A nanobody against CTP--molybdopterin cytidylyltransferase

The target, CTP--molybdopterin cytidylyltransferase from Rhodobacterales: MSQTAILLLAAGASRRMRGRDKLLEPMGDRPLLRERAETCLRAGAGLTVAVLPPDTPARQSALDGLEIRIVVARDAGLGMAASIRAGIRALPPQVEAALLVLADMPELTSADLAAVLNAHDPTKPRICRGTAEDGRPGHPVLFPARLFPRLLELDGDEGARSLIEAERGNTRAVPLPGRRALTDLDTPEDWARWRKHHTL

The starting binder, a 120-residue nanobody: QVQLVESGGGVVQPGRSLRLSCAASGFTGIVLFMGWYRQAPGKQRELVASINVRNDDTNYADSVKGRFTISRDNSKNTMYLQMNSLKPEDTAVYYCAKYVWEGGEYEKYWGQGTQVTVSS

Computed backbone of the complex, before any changes:
């Protein structure tokens, strides 16, 4: 019986990609979104949910054939909070913790996701958070089920920042290699720099 | 039909205690979370305390941590909020709520509210 879930947050707009959908940018022979979803599935959570915005058939098509549940965040334009609420609302009662994974962070591996999932202690449930090697807090972030009512009340565009701050004395850090807990791809220039490394 | 009925509100002086009760009946889905919210005049409702009914794990807002305690008595289908060391800032209408899994997602159900007034 599954006790953990991954929420792949993929409802963000690609405003800084000049008309392109950053989650559909190629990662070798497949879109970033598909590659990230496959990484989530390999991490070993019992359930993976992808949270998408409305009216994005290309994002949905990128996930065709995967054992992943798609949830639409109808208010996704209102910010990250709406995406988190939609994902949490869809988690069945047996889920005891949820790992929030941002789809635009290409360097996190399935081992990294598994490390944060495995930091969950059901006897003392705390936020578990990926950090850079130097300790700077980053992603992914795991929330135990006791915090799901707080996640369901999130508002605005800060996501879960205020909740994480409120729990700072009760959070478990999970160091990940290098800076992969911090690296996202947001602009065409970010993609160009990233691909340059990848082609070497 | 889900009914949530709060009781135990009232007017008290600062530093005193109150115990709120929430009696529940009539739901058909799986209840996973129960909680207490409050709404002060002119403000949005805020989550004050919640409990996961499977394992009794709790969460509290910072403003009440150490002063308020959520609990439940499953045999009486009743949830409680023990409110100690009350402050004027705790003045609000207090609502109980349940999150019920049905139809593939959580639905939230509300009580009608009970007034708590803390004044000297």
């Amino acid at each position: 019986m599954s006790q953990t879930a991954i929420l792949l947050l993929a409802a963000g707009a690609s405003r800084r990609m000049r008309g392109r959908d950053k989650l559909l940018e190629p990662m070798g022979d497949r879109p970033l979104l598909r590659e990230r979803a496959e990484t989530c599935l390999r991490a070993g959570a019992g359930l993976t949910v992808a949270v998408l915005p409305p009216d994005t058939p290309a994002r949905q098509s990128a996930l065709d054939g995967l054992e992943i549940r798609i949830v639409v965040a109808r208010d996704a334009g209102l910010g990250m909070a709406a995406s988190i609420r939609a994902g949490i609302r869809a988690l069945p009662p047996q889920v005891e913790a949820a790992l929030l994974v941002l789809a635009d962070m290409p360097e996190l591996t399935s081992a990294d996701l598994a490390a944060v999932l495995n930091a969950h202690d059901p006897t003392k449930p705390r936020i578990c958070r990926g950090t850079a090697e130097d300790g700077r807090p980053g992603h992914p972030v795991l929330f135990p089920a006791r915090l799901f009512p707080r996640l369901l009340e999130l508002d605005g565009d800060e996501g879960a920042r205020s909740l994480i701050e409120a729990e700072r004395g009760n959070t478990r850090a999970v160091p990940l290699p290098g800076r992969r807990a911090l690296t996202d791809l947001d602009t065409p220039e970010d993609w160009a720099r990233w691909r340059k490394h990848h082609t070497l | 039909q889900v009914q949530l009925v709060e009781s135990g509100g009232g007017v008290v002086q600062p530093g005193r205690s109150l115990r709120l009760s929430c009696a529940a009946s009539g739901f058909t889905g799986i209840v996973l979370f129960m909680g207490w919210y409050r709404q002060a005049p002119g403000k949005q409702r805020e989550l004050v305390a919640s409990i996961n009914v499977r394992n009794d794990d709790t969460n509290y807002a910072d403003s009440v941590k150490g002063r308020f305690t959520i609990s439940r008595d499953n045999s009486k289908n009743t949830m409680y909020l023990q409110m100690n060391s009350l402050k004027p800032e705790d003045t609000a209408v207090y609502y109980c709520a349940k999150y019920v899994w049905e139809g593939g997602e959580y639905e939230k159900y509300w009580g009608q509210g009970t007034q708590v007034t803390v004044s000297s």

One side of the target site comprises helical residues I88 to A90 and the loop from L91 to E96. The other comprises helical residues between A145 and E153, along with A166 and E167. All structures here are computed, and effects on binding are judged from those models rather than measured.

Each variant is made from the template, meaning the best design so far. Mutations are always in the binder, and numbering is sequential along each chain, with no antibody scheme applied.

1. What consequence do G104->A and K108->E, both in CDR3, have for binding? Predicted binding becomes much weaker. In the template, the G104 backbone hydrogen-bonds to target R69, and K108 forms a salt bridge with target E153. The variant cannot be placed reliably, so its contacts are unknown. Repulsion between the new glutamate and E153 is a plausible cause, but the loss of glycine's flexibility could also contribute.

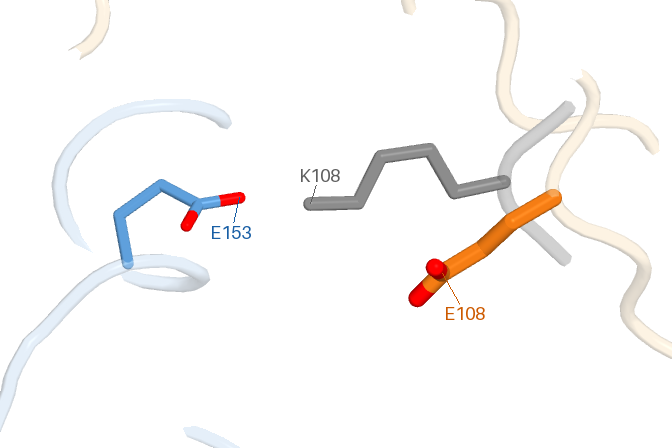
K108->E beside target E153, with the variant laid onto the template's pose, the old side chain gray, the new one orange and the target residue blue. Dashes in these pictures mark polar contacts in a single prediction; some don't hold up in repeat predictions, and the text doesn't count them.

2. Which binds more strongly, the template or a variant with L32->Y in CDR1 and W101->F in CDR3? The template does, by a wide predicted margin. Y32 keeps leucine's contact with target P93 and adds a hydrogen bond to the target's V95 backbone. F101, like tryptophan, lies against target A90 through P93. These contacts do not explain the loss, and neither mutation can be singled out.

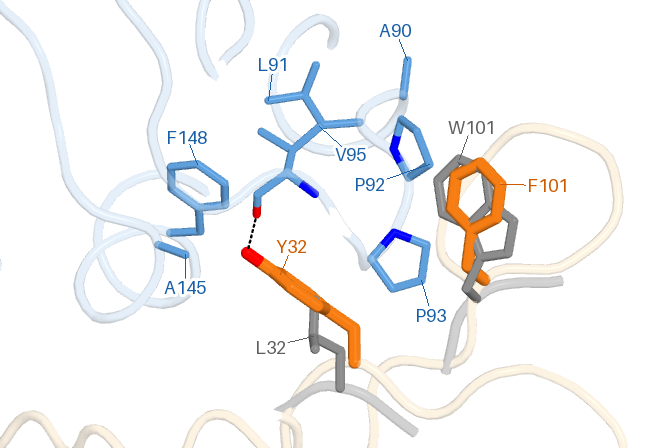
L32->Y and W101->F, with target A90 to P93, V95, A145 and F148.

3. Do N52->D and D57->A, both in CDR2, push affinity up or down? Up, in the prediction, and this variant becomes the template. N52 only grazes target A145, while D52 grazes both A145 and R146. Binder position 57 rests on target R146 before and after. Elsewhere, binder R54 gains a hydrogen bond to the target's V95 backbone, and binder Y99 and Y106 pick up target P149 and I88, respectively. The benefit may therefore come from better overall seating.

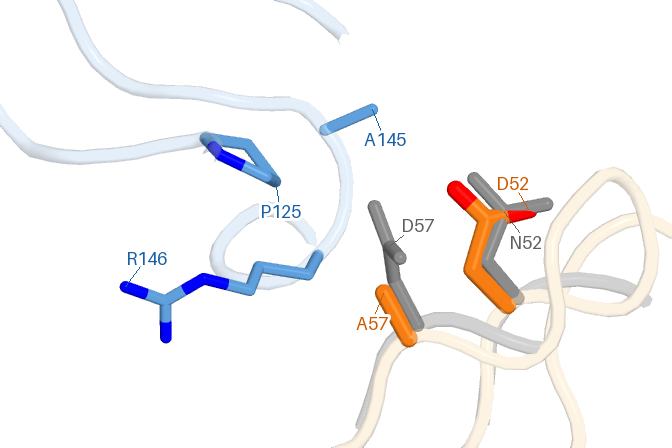
N52->D and D57->A, with target P125, A145 and R146.

4. Does Y99->W in CDR3 hurt or help binding? It helps in the model and is carried forward. Tyrosine touches target P149 and L152 and hydrogen-bonds to target E153, whereas tryptophan keeps only the P149 contact. Its broader ring may cover this nonpolar patch better, although the contacts alone do not account for the gain.

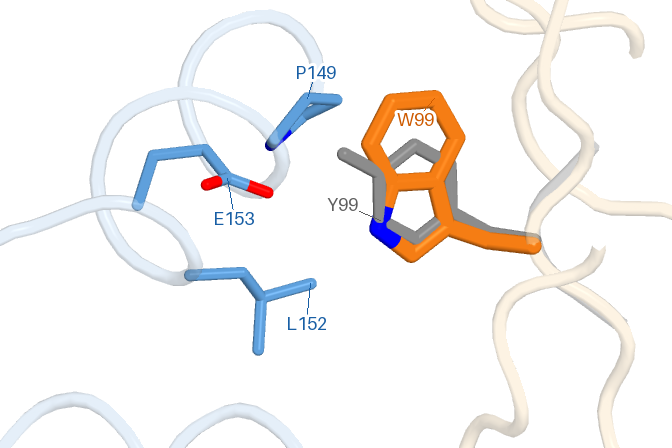
Y99->W, with target P149, L152 and E153.

5. What happens to affinity when R54->N is introduced into CDR2? Predicted affinity falls sharply. Arginine hydrogen-bonds to the target backbone at P93 and V95, while asparagine finds no lasting contact. Binder N59 also loses its hydrogen bond to target E167, and binder Y106 leaves target I88. Asparagine can donate hydrogen bonds too, but it is probably too short to reach this loop.

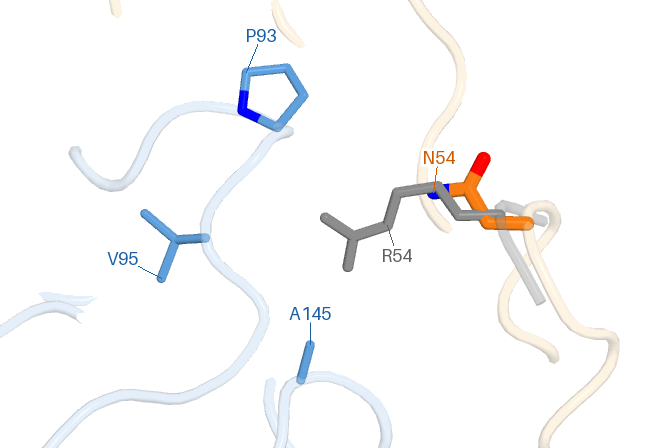
R54->N, with target P93, V95 and A145.

6. How does F33->M in CDR1 alter the interaction? The modelled interaction is diminished. Phenylalanine nestles against target A145, F148 and P149, whereas methionine meets P149 and E153, and the binder shifts. Among the changes, binder L32 moves from target P93 to P149, and binder L47 loses contacts with target P149 and R150. A flexible chain seems to hold the binder in place less well than the aromatic ring.

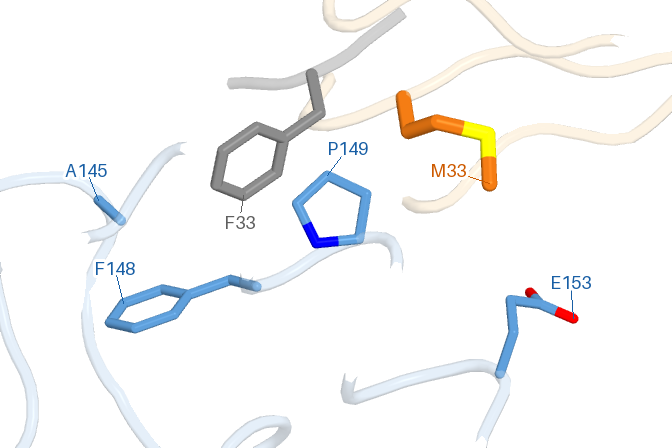
F33->M, with target A145, F148, P149 and E153.

7. What does L32->R in CDR1 do to binding? Binding is predicted to become stronger, and this variant is the new template. Arginine preserves leucine's packing against target P93 and adds hydrogen bonds to the target backbone at P93 and V95. Binder R54 gives up its bond to V95, and binder Y106 loses contacts with target I88 and L91. Arginine's nonpolar stem and hydrogen-donating tip apparently suit this loop well enough to outweigh those losses.

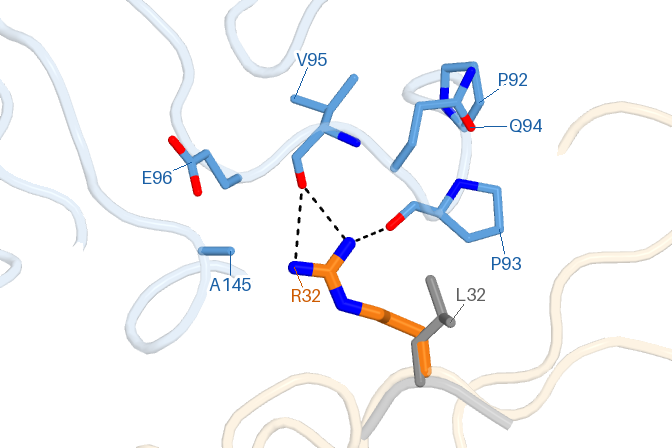
L32->R, with target P92 to E96 and A145.

8. How does a variant with F33->L in CDR1 and W99->Q in CDR3 rank against the template? The template is expected to bind far more strongly. Its F33 covers target A145, F148 and P149, and its W99 now sits against target L152. The variant has no dependable placement. Removing both aromatic rings probably leaves this nonpolar surface poorly covered, though their separate contributions are unknown.

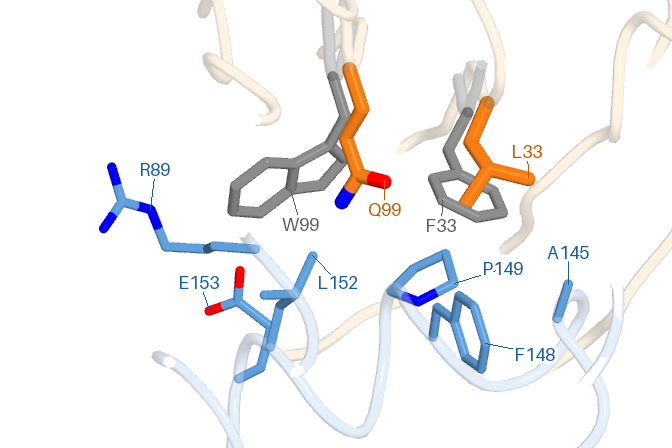
F33->L and W99->Q, with target R89, A145, F148, P149, L152 and E153.

9. Would you expect W99->Y and Y106->W, both in CDR3, to move affinity up or down? Down, according to the model. Y99 keeps the contact with target L152 and regains its hydrogen bond to target E153. W106 retains tyrosine's packing and backbone pairing with target R89, and adds contacts with target P93 and the L91 backbone. Binder R32 gains a salt bridge to target E96, but binder D52 comes close to that same negative charge. Undoing the favorable mutation of variant 4 may contribute to the loss.

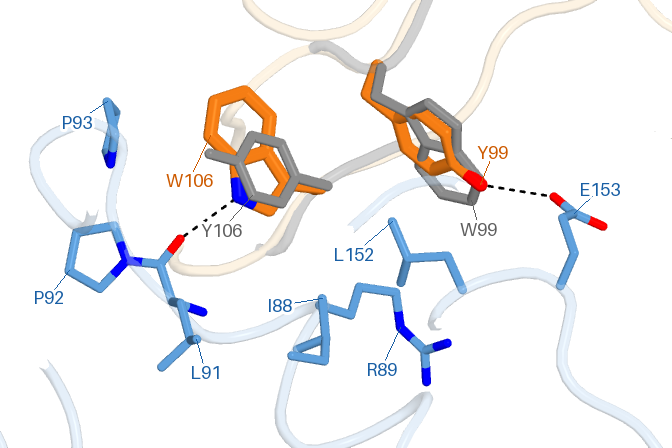
W99->Y and Y106->W, with target I88, R89, L91 to P93, L152 and E153.

10. Is A57->D in CDR2 a help or a hindrance? Neither, as predicted binding is about the same, and the template keeps alanine. Both side chains lie against target R146, and aspartate makes no salt bridge despite its opposite charge. This reversal hints that N52->D mattered more in variant 3, although the template has changed since then.

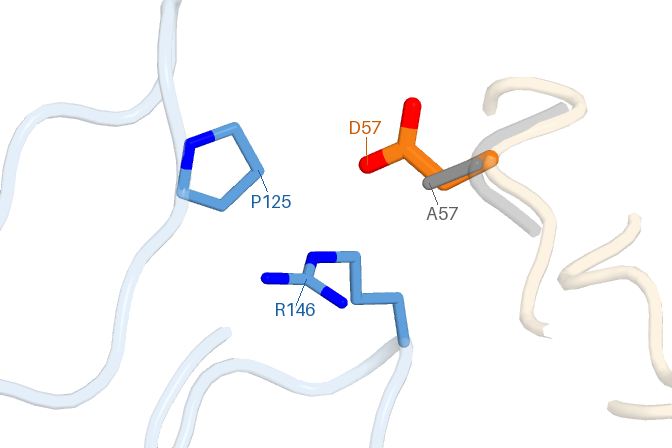
A57->D, with target P125 and R146.

11. What becomes of affinity with N59->H in CDR2? Computed affinity holds roughly steady, and the mutation is not kept. Asparagine touches target L147 and hydrogen-bonds to target R150 and E167. Histidine leans on L147 and R150 without those bonds, and the backbone of binder L47 also loses its bond to R150. Packing by the ring may compensate for the lost polar contacts.

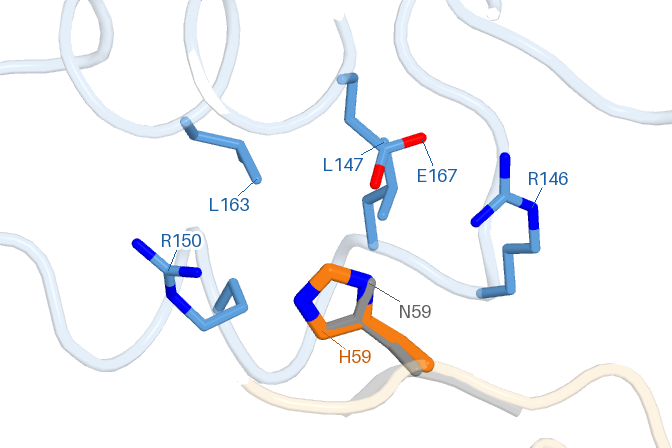
N59->H, with target R146, L147, R150, L163 and E167.

12. How do A57->T in CDR2 and W101->D in CDR3 change the interaction? The predicted interaction is greatly diminished. Threonine loses alanine's contact with target R146. Aspartate trades tryptophan's packing across target A90 through P93 for a salt bridge with target R89, and binder F33, L47 and N59 also shed contacts. Uncovering the loop is a likely cost, but the threonine may share responsibility.

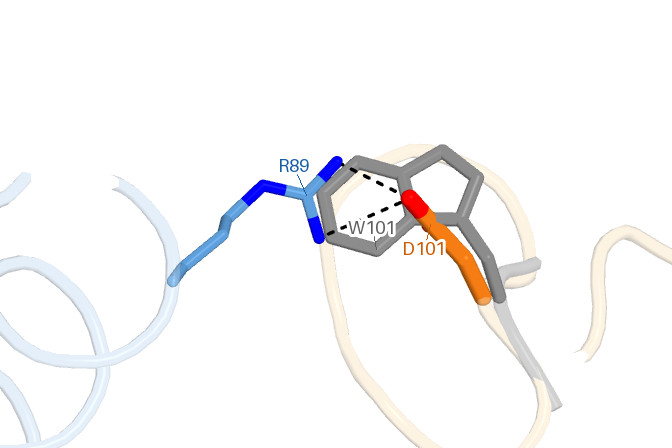
W101->D beside target R89, with the old binder laid onto the new pose.

13. What consequence does W101->Y in CDR3 have for binding? Essentially none is predicted, so tryptophan stays. Tyrosine covers the same target stretch, A90 through P93, and adds hydrogen bonds to target R69 and the A90 backbone. Either ring seems adequate here. That casts some suspicion on L32->Y in variant 2, though phenylalanine at binder position 101 is untested on its own.

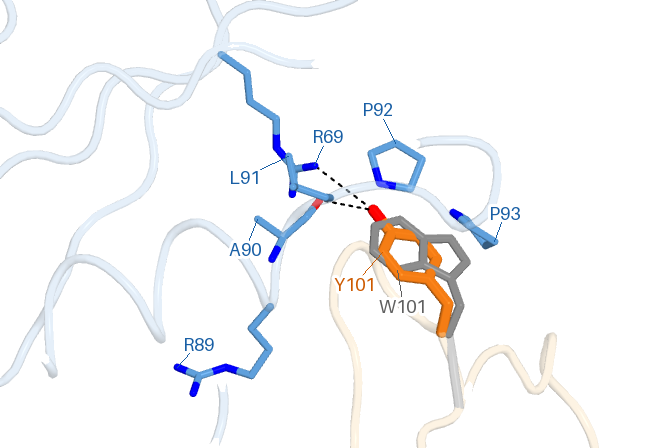
W101->Y, with target R69 and R89 to P93.

14. Which holds the target more tightly, the template or a variant with F33->L in CDR1 and W99->L in CDR3? The template appears far stronger in the model. L99 still reaches target L152, but L33 keeps only target P149, losing A145 and F148. Binder L47 and S50 also come away from P149. As with methionine at position 33, being nonpolar may not be enough, although the paired mutation prevents a firm assignment.

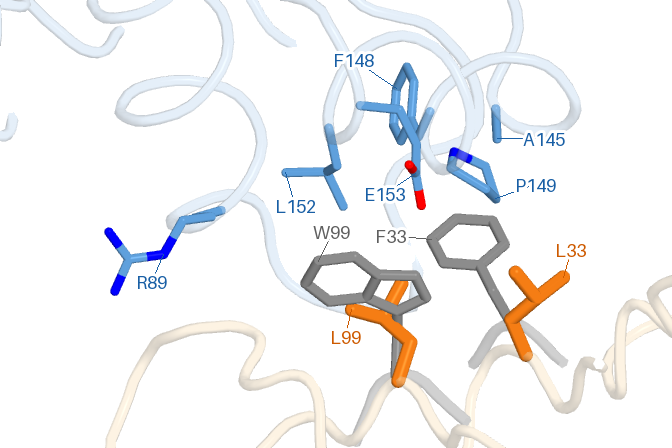
F33->L and W99->L, with target R89, A145, F148, P149, L152 and E153.

15. In which direction do R54->H in CDR2 and Y106->G in CDR3 push affinity? Predicted affinity goes down. R54 rests against target Q94 in this template, while histidine hydrogen-bonds to target E96. Glycine preserves the backbone pairing with target R89 but lacks tyrosine's packing against it. As in variant 9, binder R32 forms a salt bridge with E96 while binder D52 lies close to that acid. Lost packing and charge repulsion are both possible causes.

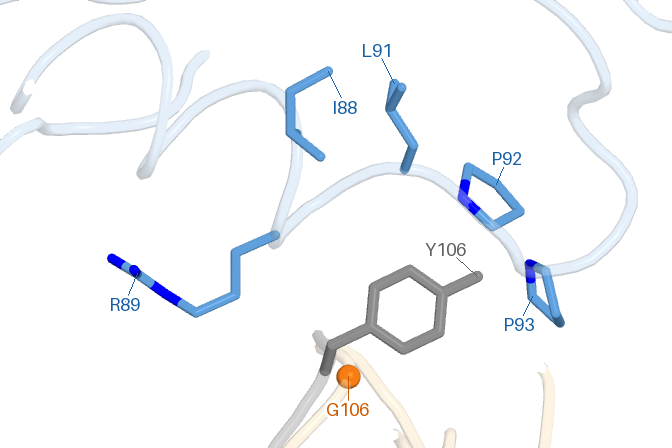
Y106->G, with target I88, R89 and L91 to P93.

16. Does E107->R in CDR3 hurt or help? Neither, as modelled binding is about the same, and the template is unchanged. Glutamate forms a salt bridge with target R89, whereas arginine has no stable partner on the target. The bridge may be dispensable because binder E105 also pairs with R89.

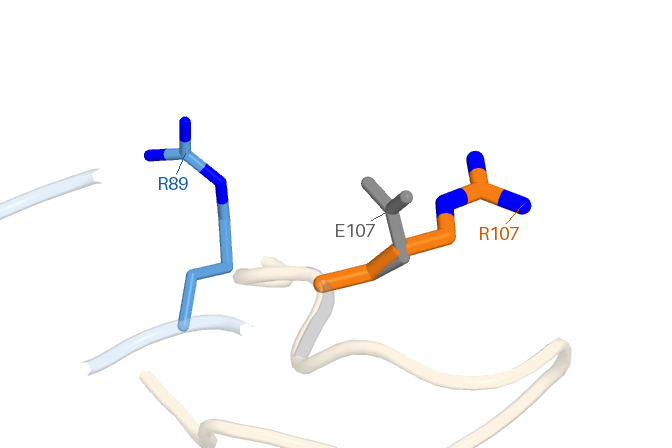
E107->R, with target R89.

The best design is variant 7, which carries L32->R, N52->D, D57->A and Y99->W. It is predicted to bind far more strongly than the starting nanobody, and its interface is modelled with confidence.

Its sequence is: QVQLVESGGGVVQPGRSLRLSCAASGFTGIVRFMGWYRQAPGKQRELVASIDVRNDATNYADSVKGRFTISRDNSKNTMYLQMNSLKPEDTAVYYCAKWVWEGGEYEKYWGQGTQVTVSS

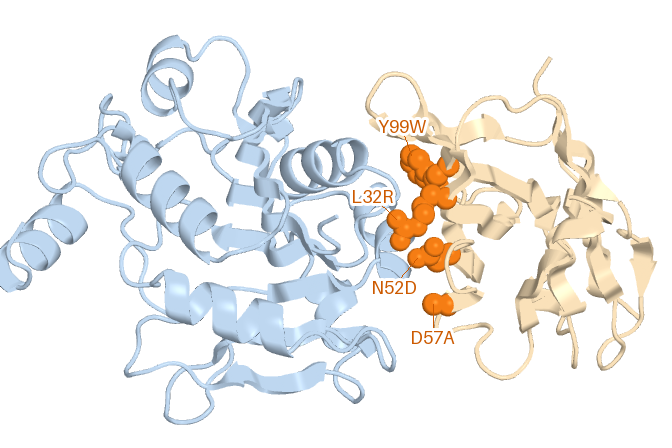
The final complex, with the target pale blue, the binder pale orange and the side chains that differ from the start as orange spheres.

The predictions favor aromatic cover for the target's nonpolar surfaces. Binder F33 lies on target A145, F148 and P149, binder W99 on target L152, and tryptophan or tyrosine at binder position 101 on target A90 through P93. They also favor long hydrogen-bond donors near the target's P93 to V95 backbone, with arginine preferred at binder positions 32 and 54.

Binder Y106 against target R89 and binder K108 opposite target E153 look worth keeping, as does binder D52, though the evidence for each comes from paired mutations. Binder positions 57, 59 and 107 tolerate the single mutations tried.

The predictions argue against replacing the rings at binder positions 33, 99 and 101 with nonaromatic side chains, against shortening position 54 and, more tentatively, against placing an acid opposite target E153. An added hydrogen bond or salt bridge does not by itself promise better predicted binding, especially when it comes at the cost of packing.